The target was a DUF1801 domain-containing protein from Bacteroidota.

Target sequence: MAKTKPTDQNVTDFINAIPHETRRKDGFFILDMMKRITGLEPVIWGPSIIGFGSYHYKYDSGHEGDAPLIAFSPRKQHQVLYVLSNFKGQEELLKKLGKYKTGKVCLYVTRLENIDLEVLEEIVQKAWDHNTK

Starting nanobody, numbered sequentially along the chain: QVQLQESGGGLVQPGGSLRLSCAASGYTSNSYSDNWVRQAPGEGREWVSGIYWVGGITKYADSVKGRFTIARDNVKNTLYLLMDSLKSDDTAVYYCARKTRRSGDKLAFDYWGQGTQVTVSS

Predicted starting complex, target first:
Amino acid sequence: MAKTKPTDQNVTDFINAIPHETRRKDGFFILDMMKRITGLEPVIWGPSIIGFGSYHYKYDSGHEGDAPLIAFSPRKQHQVLYVLSNFKGQEELLKKLGKYKTGKVCLYVTRLENIDLEVLEEIVQKAWDHNTK
Amino acid sequence: QVQLQESGGGLVQPGGSLRLSCAASGYTSNSYSDNWVRQAPGEGREWVSGIYWVGGITKYADSVKGRFTIARDNVKNTLYLLMDSLKSDDTAVYYCARKTRRSGDKLAFDYWGQGTQVTVSS
Repeated sequence: MAKTKPTDQNVTDFINAIPHETRRKDGFFILDMMKRITGLEPVIWGPSIIGFGSYHYKYDSGHEGDAPLIAFSPRKQHQVLYVLSNFKGQEELLKKLGKYKTGKVCLYVTRLENIDLEVLEEIVQKAWDHNTK
Repeated sequence: QVQLQESGGGLVQPGGSLRLSCAASGYTSNSYSDNWVRQAPGEGREWVSGIYWVGGITKYADSVKGRFTIARDNVKNTLYLLMDSLKSDDTAVYYCARKTRRSGDKLAFDYWGQGTQVTVSS
């Protein structure tokens, strides 16, 4: 069934409403980075996912829907970046990144000050390039 | 064009403090990061600290963490480096430098100041 869907919520207002100063500042950094990489305006999907672009998916099970091509979500304890697309060189870049955790498609970082931000931008650029080819 | 001008250098005793300033002039609309780079006598350039324009995230070389603080005043278009607990190893010419776009080279900056001398000596 349908999962997280796009909304018309204002992205700047959403990030400005984050009470934790570091989460808020880190959120604006990621927002700017993804806007520059994609050339697109962000859209909030569901309650908290700030996404760029969209694509339609359909699994063998018959489940289908839409999702952003790349995205991030400022969470209480960390930023979640939806950028792990298994692109060429992904693992090598992650080794240079600094302090992080991963899930299947998610990169988790607590504070951007704890990672190499130019490596982060390369990861996001390669994810975008991979997802838009 | 952007012009960068450092000030605030001088002679200070070990353990002392100094605040460097870097005033930017000229028309500027795009910046990625503002940075401090130093060069000691007979040595290559060493990146010291940086601050990103968006989000104000700060970074420090291991050799200065906990002793130096970088800050930027966006209204005055001025970059600062507060240096505490200075050591003789901190003696160098300090440059401010501005990067306008991402680059893999840690010392590839689009604009440089002329530098200000910091000397830590008894």

Every structure and every effect on binding described here came from computation, not from experiment.

## Mutant 1: positions 52 and 102

With tryptophan in place of Tyr52 in CDR2 and histidine in place of Arg102 in CDR3, the nanobody scored far below the starting design, which remained the baseline. Tyr52 had rested against target Phe29 and Leu117, while Arg102 had lain along target Glu118 and formed a salt bridge with Glu121. The mutant could not be placed reliably on the target. Crowding by the larger ring or loss of positive charge may have been responsible.

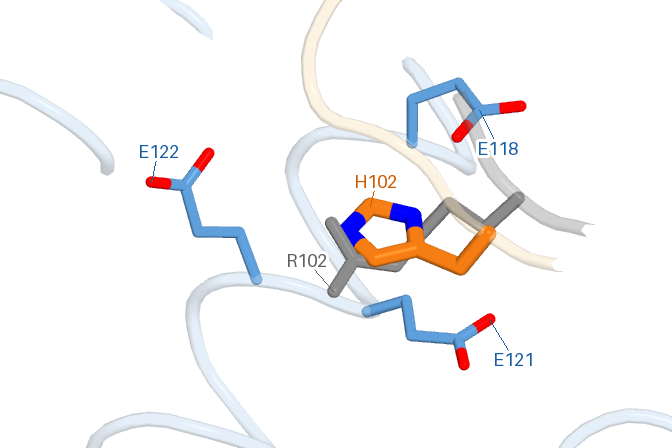
Histidine in place of Arg102 near target Glu118, Glu121 and Glu122, with the old side chain gray, the new one orange and target residues blue. The close-ups each come from a single predicted structure, whose polar contacts are dashed; a bond that most other predictions lack is treated as absent in the text.

## Mutant 2: position 57

Lysine in place of Ile57 in CDR2 greatly reduced predicted binding. The isoleucine had touched target Phe29, Leu112, Glu113 and Leu117, whereas lysine yielded no dependable model of the complex. This mostly hydrophobic patch probably offered little compensation for stripping water from a charged group.

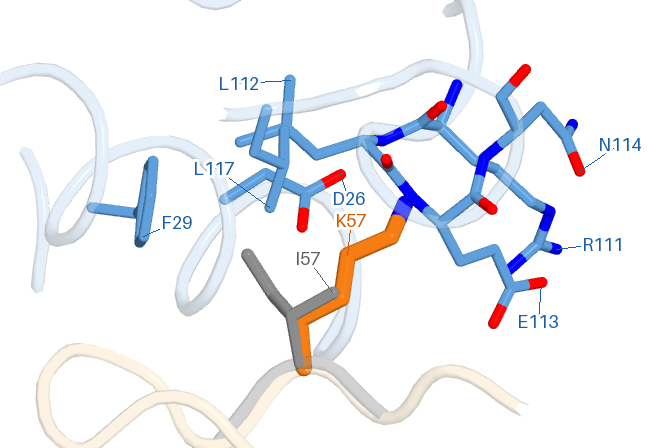
Lysine in place of Ile57, overlaid on the baseline pose near target Phe29, Leu112, Glu113 and Leu117.

## Mutant 3: position 52

Isoleucine in place of Tyr52 made a much poorer predicted binder. Its position on the target was uncertain. Hydrophobicity alone seemed insufficient, perhaps because a short, branched side chain could not span target Phe29 and Leu117 as the flat ring had.

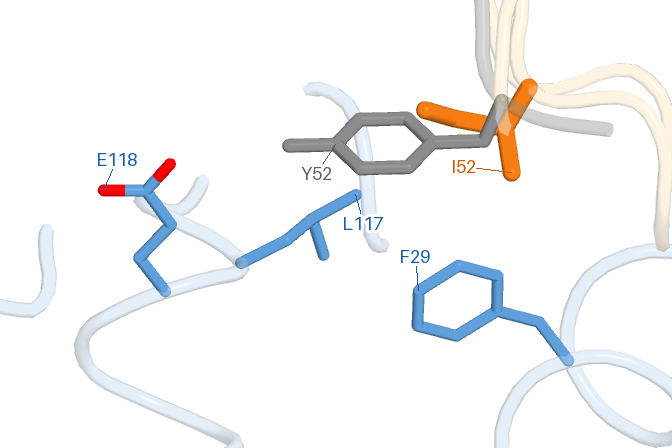
Isoleucine in place of Tyr52, beside target Phe29, Leu117 and Glu118.

## Mutant 4: position 59

Tyrosine in place of Lys59 in CDR2 was expected to hurt binding severely. The lysine had donated hydrogen bonds to the target backbone at Leu112, Glu113 and Ile115 and had leaned against Glu113 and Leu117. No convincing complex emerged with tyrosine. An ammonium group can serve several carbonyl oxygens at once, an arrangement that a hydroxyl on a rigid ring presumably could not reproduce.

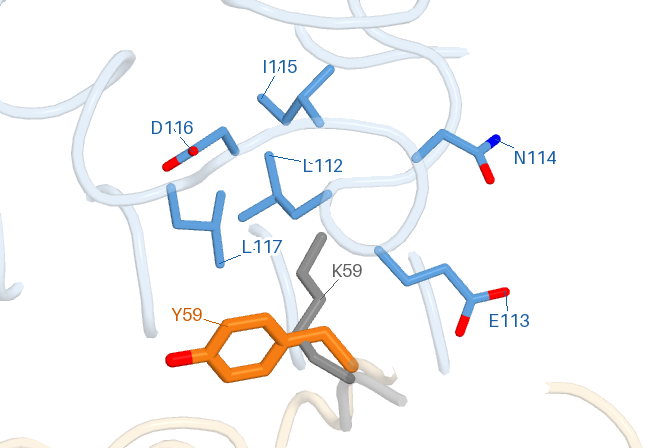
Tyrosine in place of Lys59, with the target segment from Leu112 to Leu117.

## Mutant 5: position 58

The mutant with asparagine in place of Thr58 in CDR2 underperformed in silico. Threonine had only grazed target Glu113, yet its replacement left the binding mode unresolved. The contacts did not explain this result.

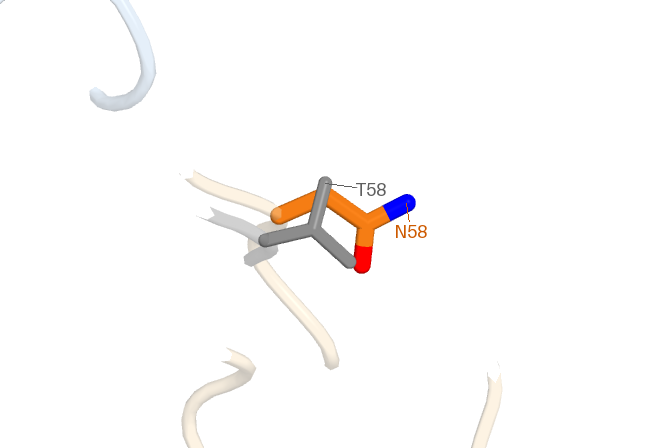
Asparagine in place of Thr58, with no target residue near enough to be drawn.

## Mutant 6: positions 32 and 52

Histidine in place of Tyr32 in CDR1, combined with phenylalanine in place of Tyr52, scored far below the baseline. Tyr32 had contacted target Glu118 and hydrogen-bonded to Glu121, and Tyr52 had covered target Phe29 and Leu117. No trustworthy pose was obtained. The shorter histidine might have fallen short of the glutamates, or the hydroxyl at position 52 might have mattered, but the two effects could not be separated.

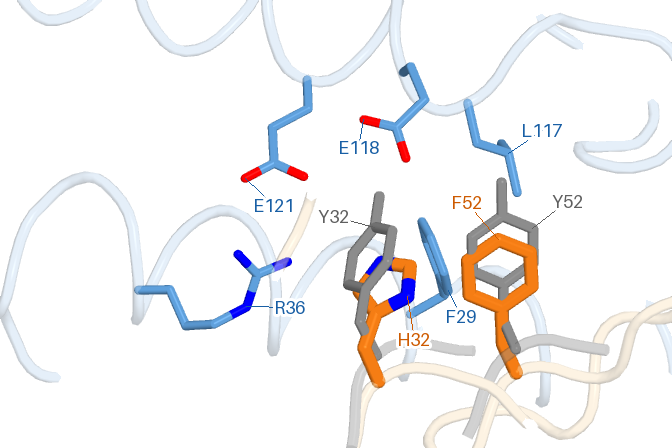
Histidine in place of Tyr32 and phenylalanine in place of Tyr52, with target Phe29, Arg36, Leu117, Glu118 and Glu121.

## Mutant 7: position 57

Predicted binding was essentially unchanged with tyrosine in place of Ile57, and the substitution was not kept. The ring maintained contact with target Phe29, Leu112 and Leu117, gave up Glu113, reached Lys25 and hydrogen-bonded to Asp26. Nearby, binder Lys59 gained a salt bridge to target Glu118 but lost its packing against Glu113 and its bonds to the backbone of Leu112 and Glu113. The gains and losses appeared to cancel.

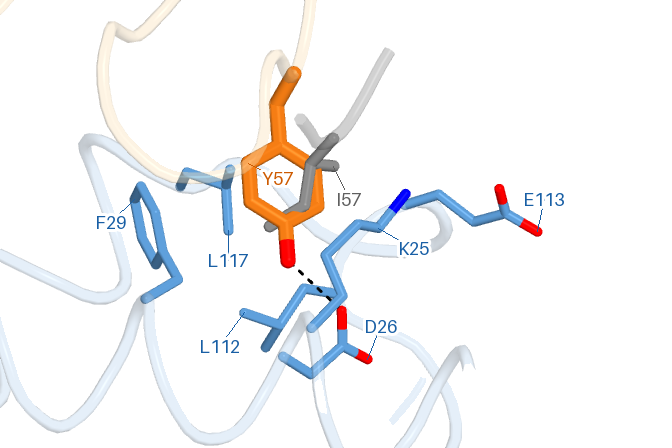
Tyrosine in place of Ile57, among target Lys25, Asp26, Phe29, Leu112, Glu113 and Leu117.

## Mutant 8: position 104

Arginine in place of Gly104 in CDR3 greatly improved predicted binding, and this mutant became the baseline. Glycine had scarcely reached target Glu118, whereas arginine formed a salt bridge with target Glu122. A long, positive side chain plausibly suited this acidic helix by engaging a carboxylate beyond the reach of glycine.

The neighboring contacts also rearranged. Binder Tyr32 moved its hydrogen bond from target Glu121 to Glu118, and binder Tyr52 gained one to Glu118 as well. Binder Arg102 exchanged packing against that glutamate for a bond to its backbone, while binder Lys99 lost its salt bridge to it.

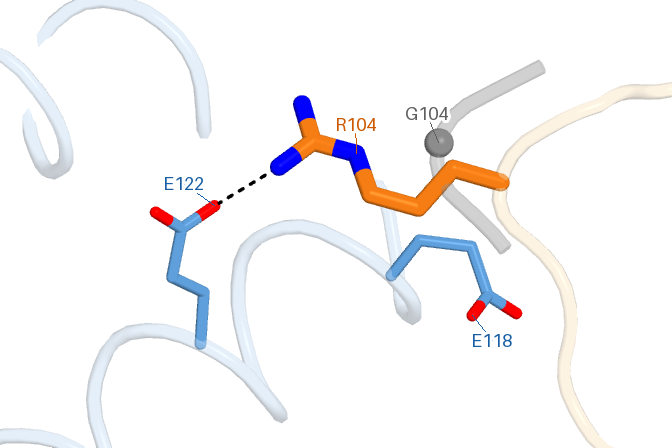
Arginine in place of Gly104, near target Glu118 and Glu122.

## Mutant 9: position 52

With glutamate in place of Tyr52, the design fell far below the new baseline in silico. The ring that had met target Phe29 and Leu117 was gone, as was the hydroxyl bonded to Glu118, and no reliable pose remained. A carboxylate was probably ill suited to lie between hydrophobic residues and another acid.

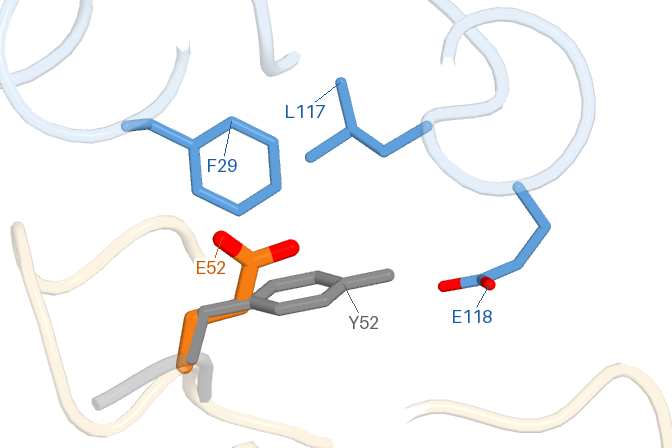
Glutamate in place of Tyr52, overlaid on the baseline pose beside target Phe29, Leu117 and Glu118.

## Mutant 10: positions 104 and 109

Tyrosine in place of Arg104 and isoleucine in place of Phe109, both in CDR3, gave a better predicted binder, and both entered the baseline. Tyr104 replaced the salt bridge to target Glu122 with a hydrogen bond and settled against target Glu118 and Val119. Meanwhile, Glu118 lost its packing with binder Tyr32 and a salt bridge with binder Arg102.

Neither residue at position 109 made lasting contact with the target. The added packing of Tyr104 offered a possible explanation, but an indirect effect of Ile109 on the loop could not be excluded.

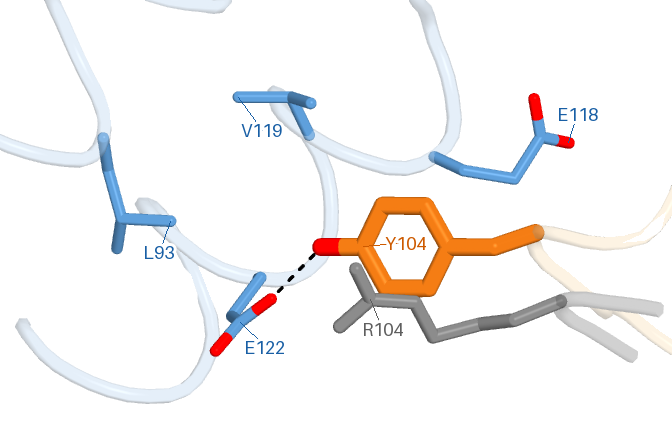
Tyrosine in place of Arg104, with target Leu93, Glu118, Val119 and Glu122.

## Mutant 11: position 59

On this baseline, tyrosine in place of Lys59 sharply reduced predicted binding. The lysine had still been bonded to the target backbone at Leu112, Glu113 and Ile115, and without it the complex was again poorly defined. The remodeled CDR3 apparently could not make up for that anchor.

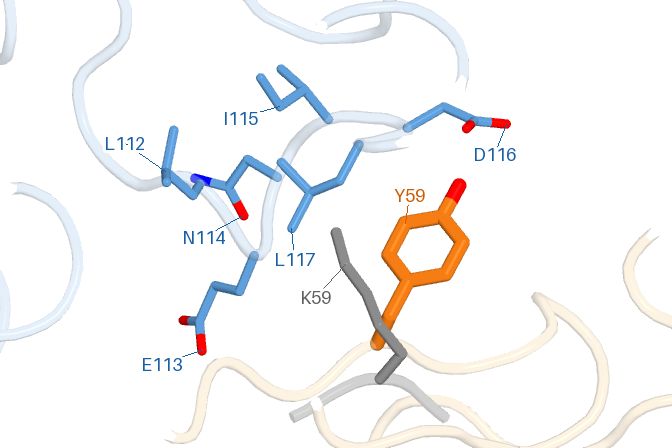
Tyrosine in place of Lys59, alongside target residues Leu112 through Leu117.

## Mutant 12: position 52

Methionine in place of Tyr52 underperformed by a wide margin in silico. No clear binding mode was found. Although methionine is hydrophobic and flexible, it probably matched neither the broad face that tyrosine presented to target Phe29 and Leu117 nor its hydrogen bond to Glu118.

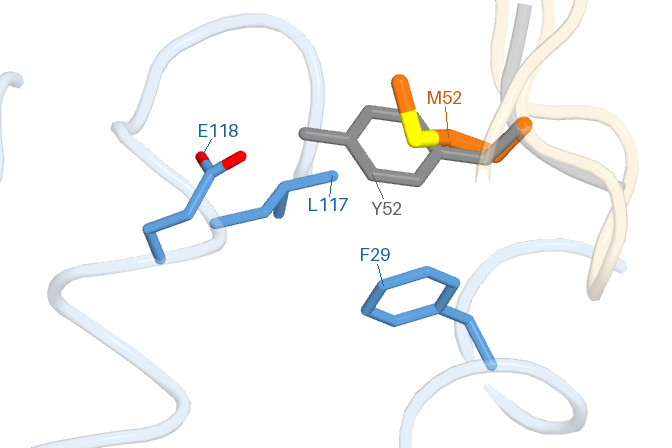
Methionine in place of Tyr52, near target Phe29, Leu117 and Glu118.

## Mutant 13: positions 59 and 104

Asparagine in place of Lys59, together with arginine in place of Tyr104, was expected to hurt binding greatly. The shorter Asn59 made no persistent target contact, forfeiting the lysine's backbone hydrogen bonds. Arg104 restored the salt bridge to target Glu122 but gave up the ring's packing against Glu118 and Val119. Target Glu118 regained its packing with binder Tyr32 and its salt bridge with binder Arg102. The other mutants at position 59 suggested that losing lysine was costly, although both substitutions may have contributed.

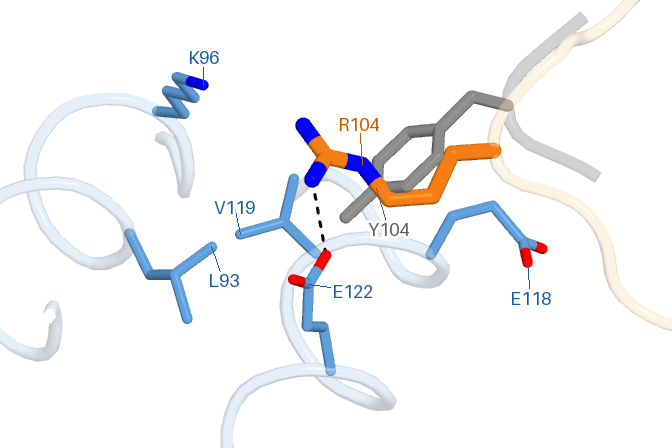
Arginine in place of Tyr104, with target Leu93, Lys96, Glu118, Val119 and Glu122.

## Mutant 14: position 102

Proline in place of Arg102 scored above the baseline and was carried forward. Arginine had lain against target Glu118 and Glu121. Proline touched only Glu121, while binder Tyr52 gained packing against Glu118. Positive charge thus seemed dispensable here in this background. Proline restricts the backbone and may have steadied CDR3 in a favorable shape, though the contacts alone did not establish this.

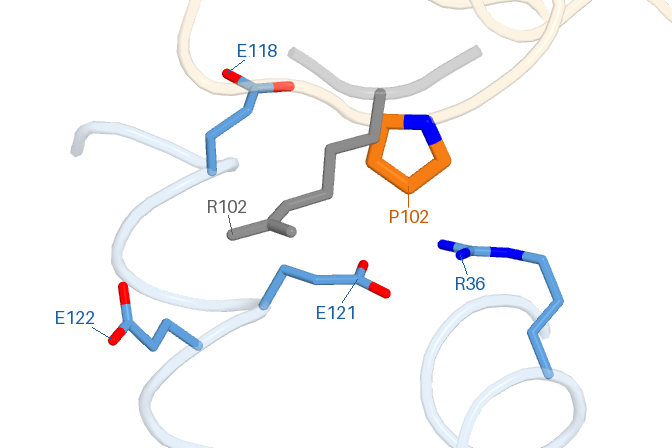
Proline in place of Arg102, near target Arg36, Glu118, Glu121 and Glu122.

## Mutant 15: positions 54 and 55

Lysine in place of Val54 and glutamine in place of Gly55, both in CDR2, produced a far poorer predicted binder and were not retained. Valine had nestled against target Phe28 and Asp32, whereas lysine formed a salt bridge with Asp32. Glycine had just brushed target Lys25, while glutamine met Phe28 and Phe29. Binder Ile57 also lost contact with target Glu113. The new polar groups may have been a poor exchange for compact hydrophobic packing, or the loop may have needed the backbone freedom of glycine.

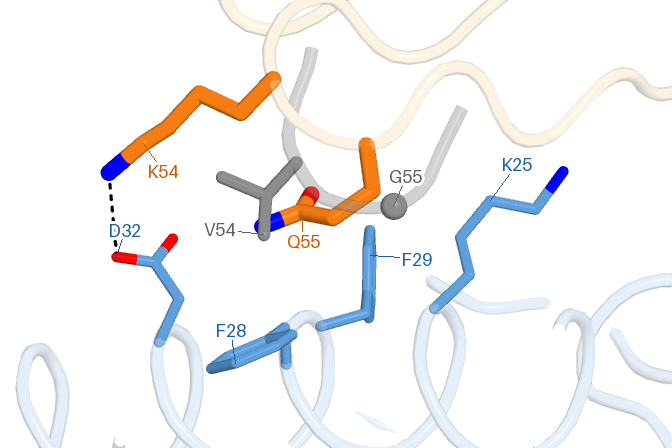
Lysine in place of Val54 and glutamine in place of Gly55, with target Lys25, Phe28, Phe29 and Asp32.

## The resulting design

Mutant 14 was the best design overall and scored far above the starting nanobody, with a confidently modeled interface. It carried proline in place of Arg102, tyrosine in place of Gly104 and isoleucine in place of Phe109.

Its sequence: QVQLQESGGGLVQPGGSLRLSCAASGYTSNSYSDNWVRQAPGEGREWVSGIYWVGGITKYADSVKGRFTIARDNVKNTLYLLMDSLKSDDTAVYYCARKTRPSYDKLAIDYWGQGTQVTVSS

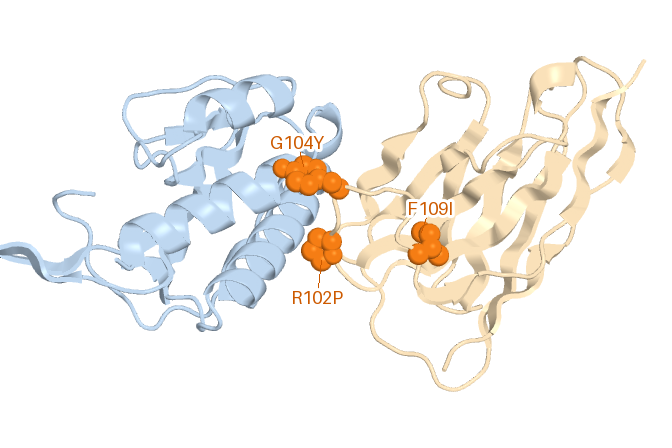
The whole final complex, with the target pale blue, the binder pale orange and the side chains that differ from the start as orange spheres.

The predictions favored a binder that covered the target's hydrophobic patch with CDR2. Tyr52 lay against target Phe29 and Leu117, compact Val54 met target Phe28, and either isoleucine or tyrosine at position 57 reached target Phe29, Leu112 and Leu117. Beside them, Lys59 supplied a long hydrogen-bond donor for the target backbone.

Along the acidic helix, the predictions favored packing combined with hydrogen bonds. Binder Tyr32 and Tyr52 bonded to target Glu118, Pro102 rested on target Glu121, and Tyr104, tested only alongside Ile109, lay across target Glu118, Val119 and Glu122 while bonding to the last. They argued against replacing binder Tyr52 or Lys59, against lysine at position 57 or asparagine at position 58, and against pairing lysine at position 54 with glutamine at position 55.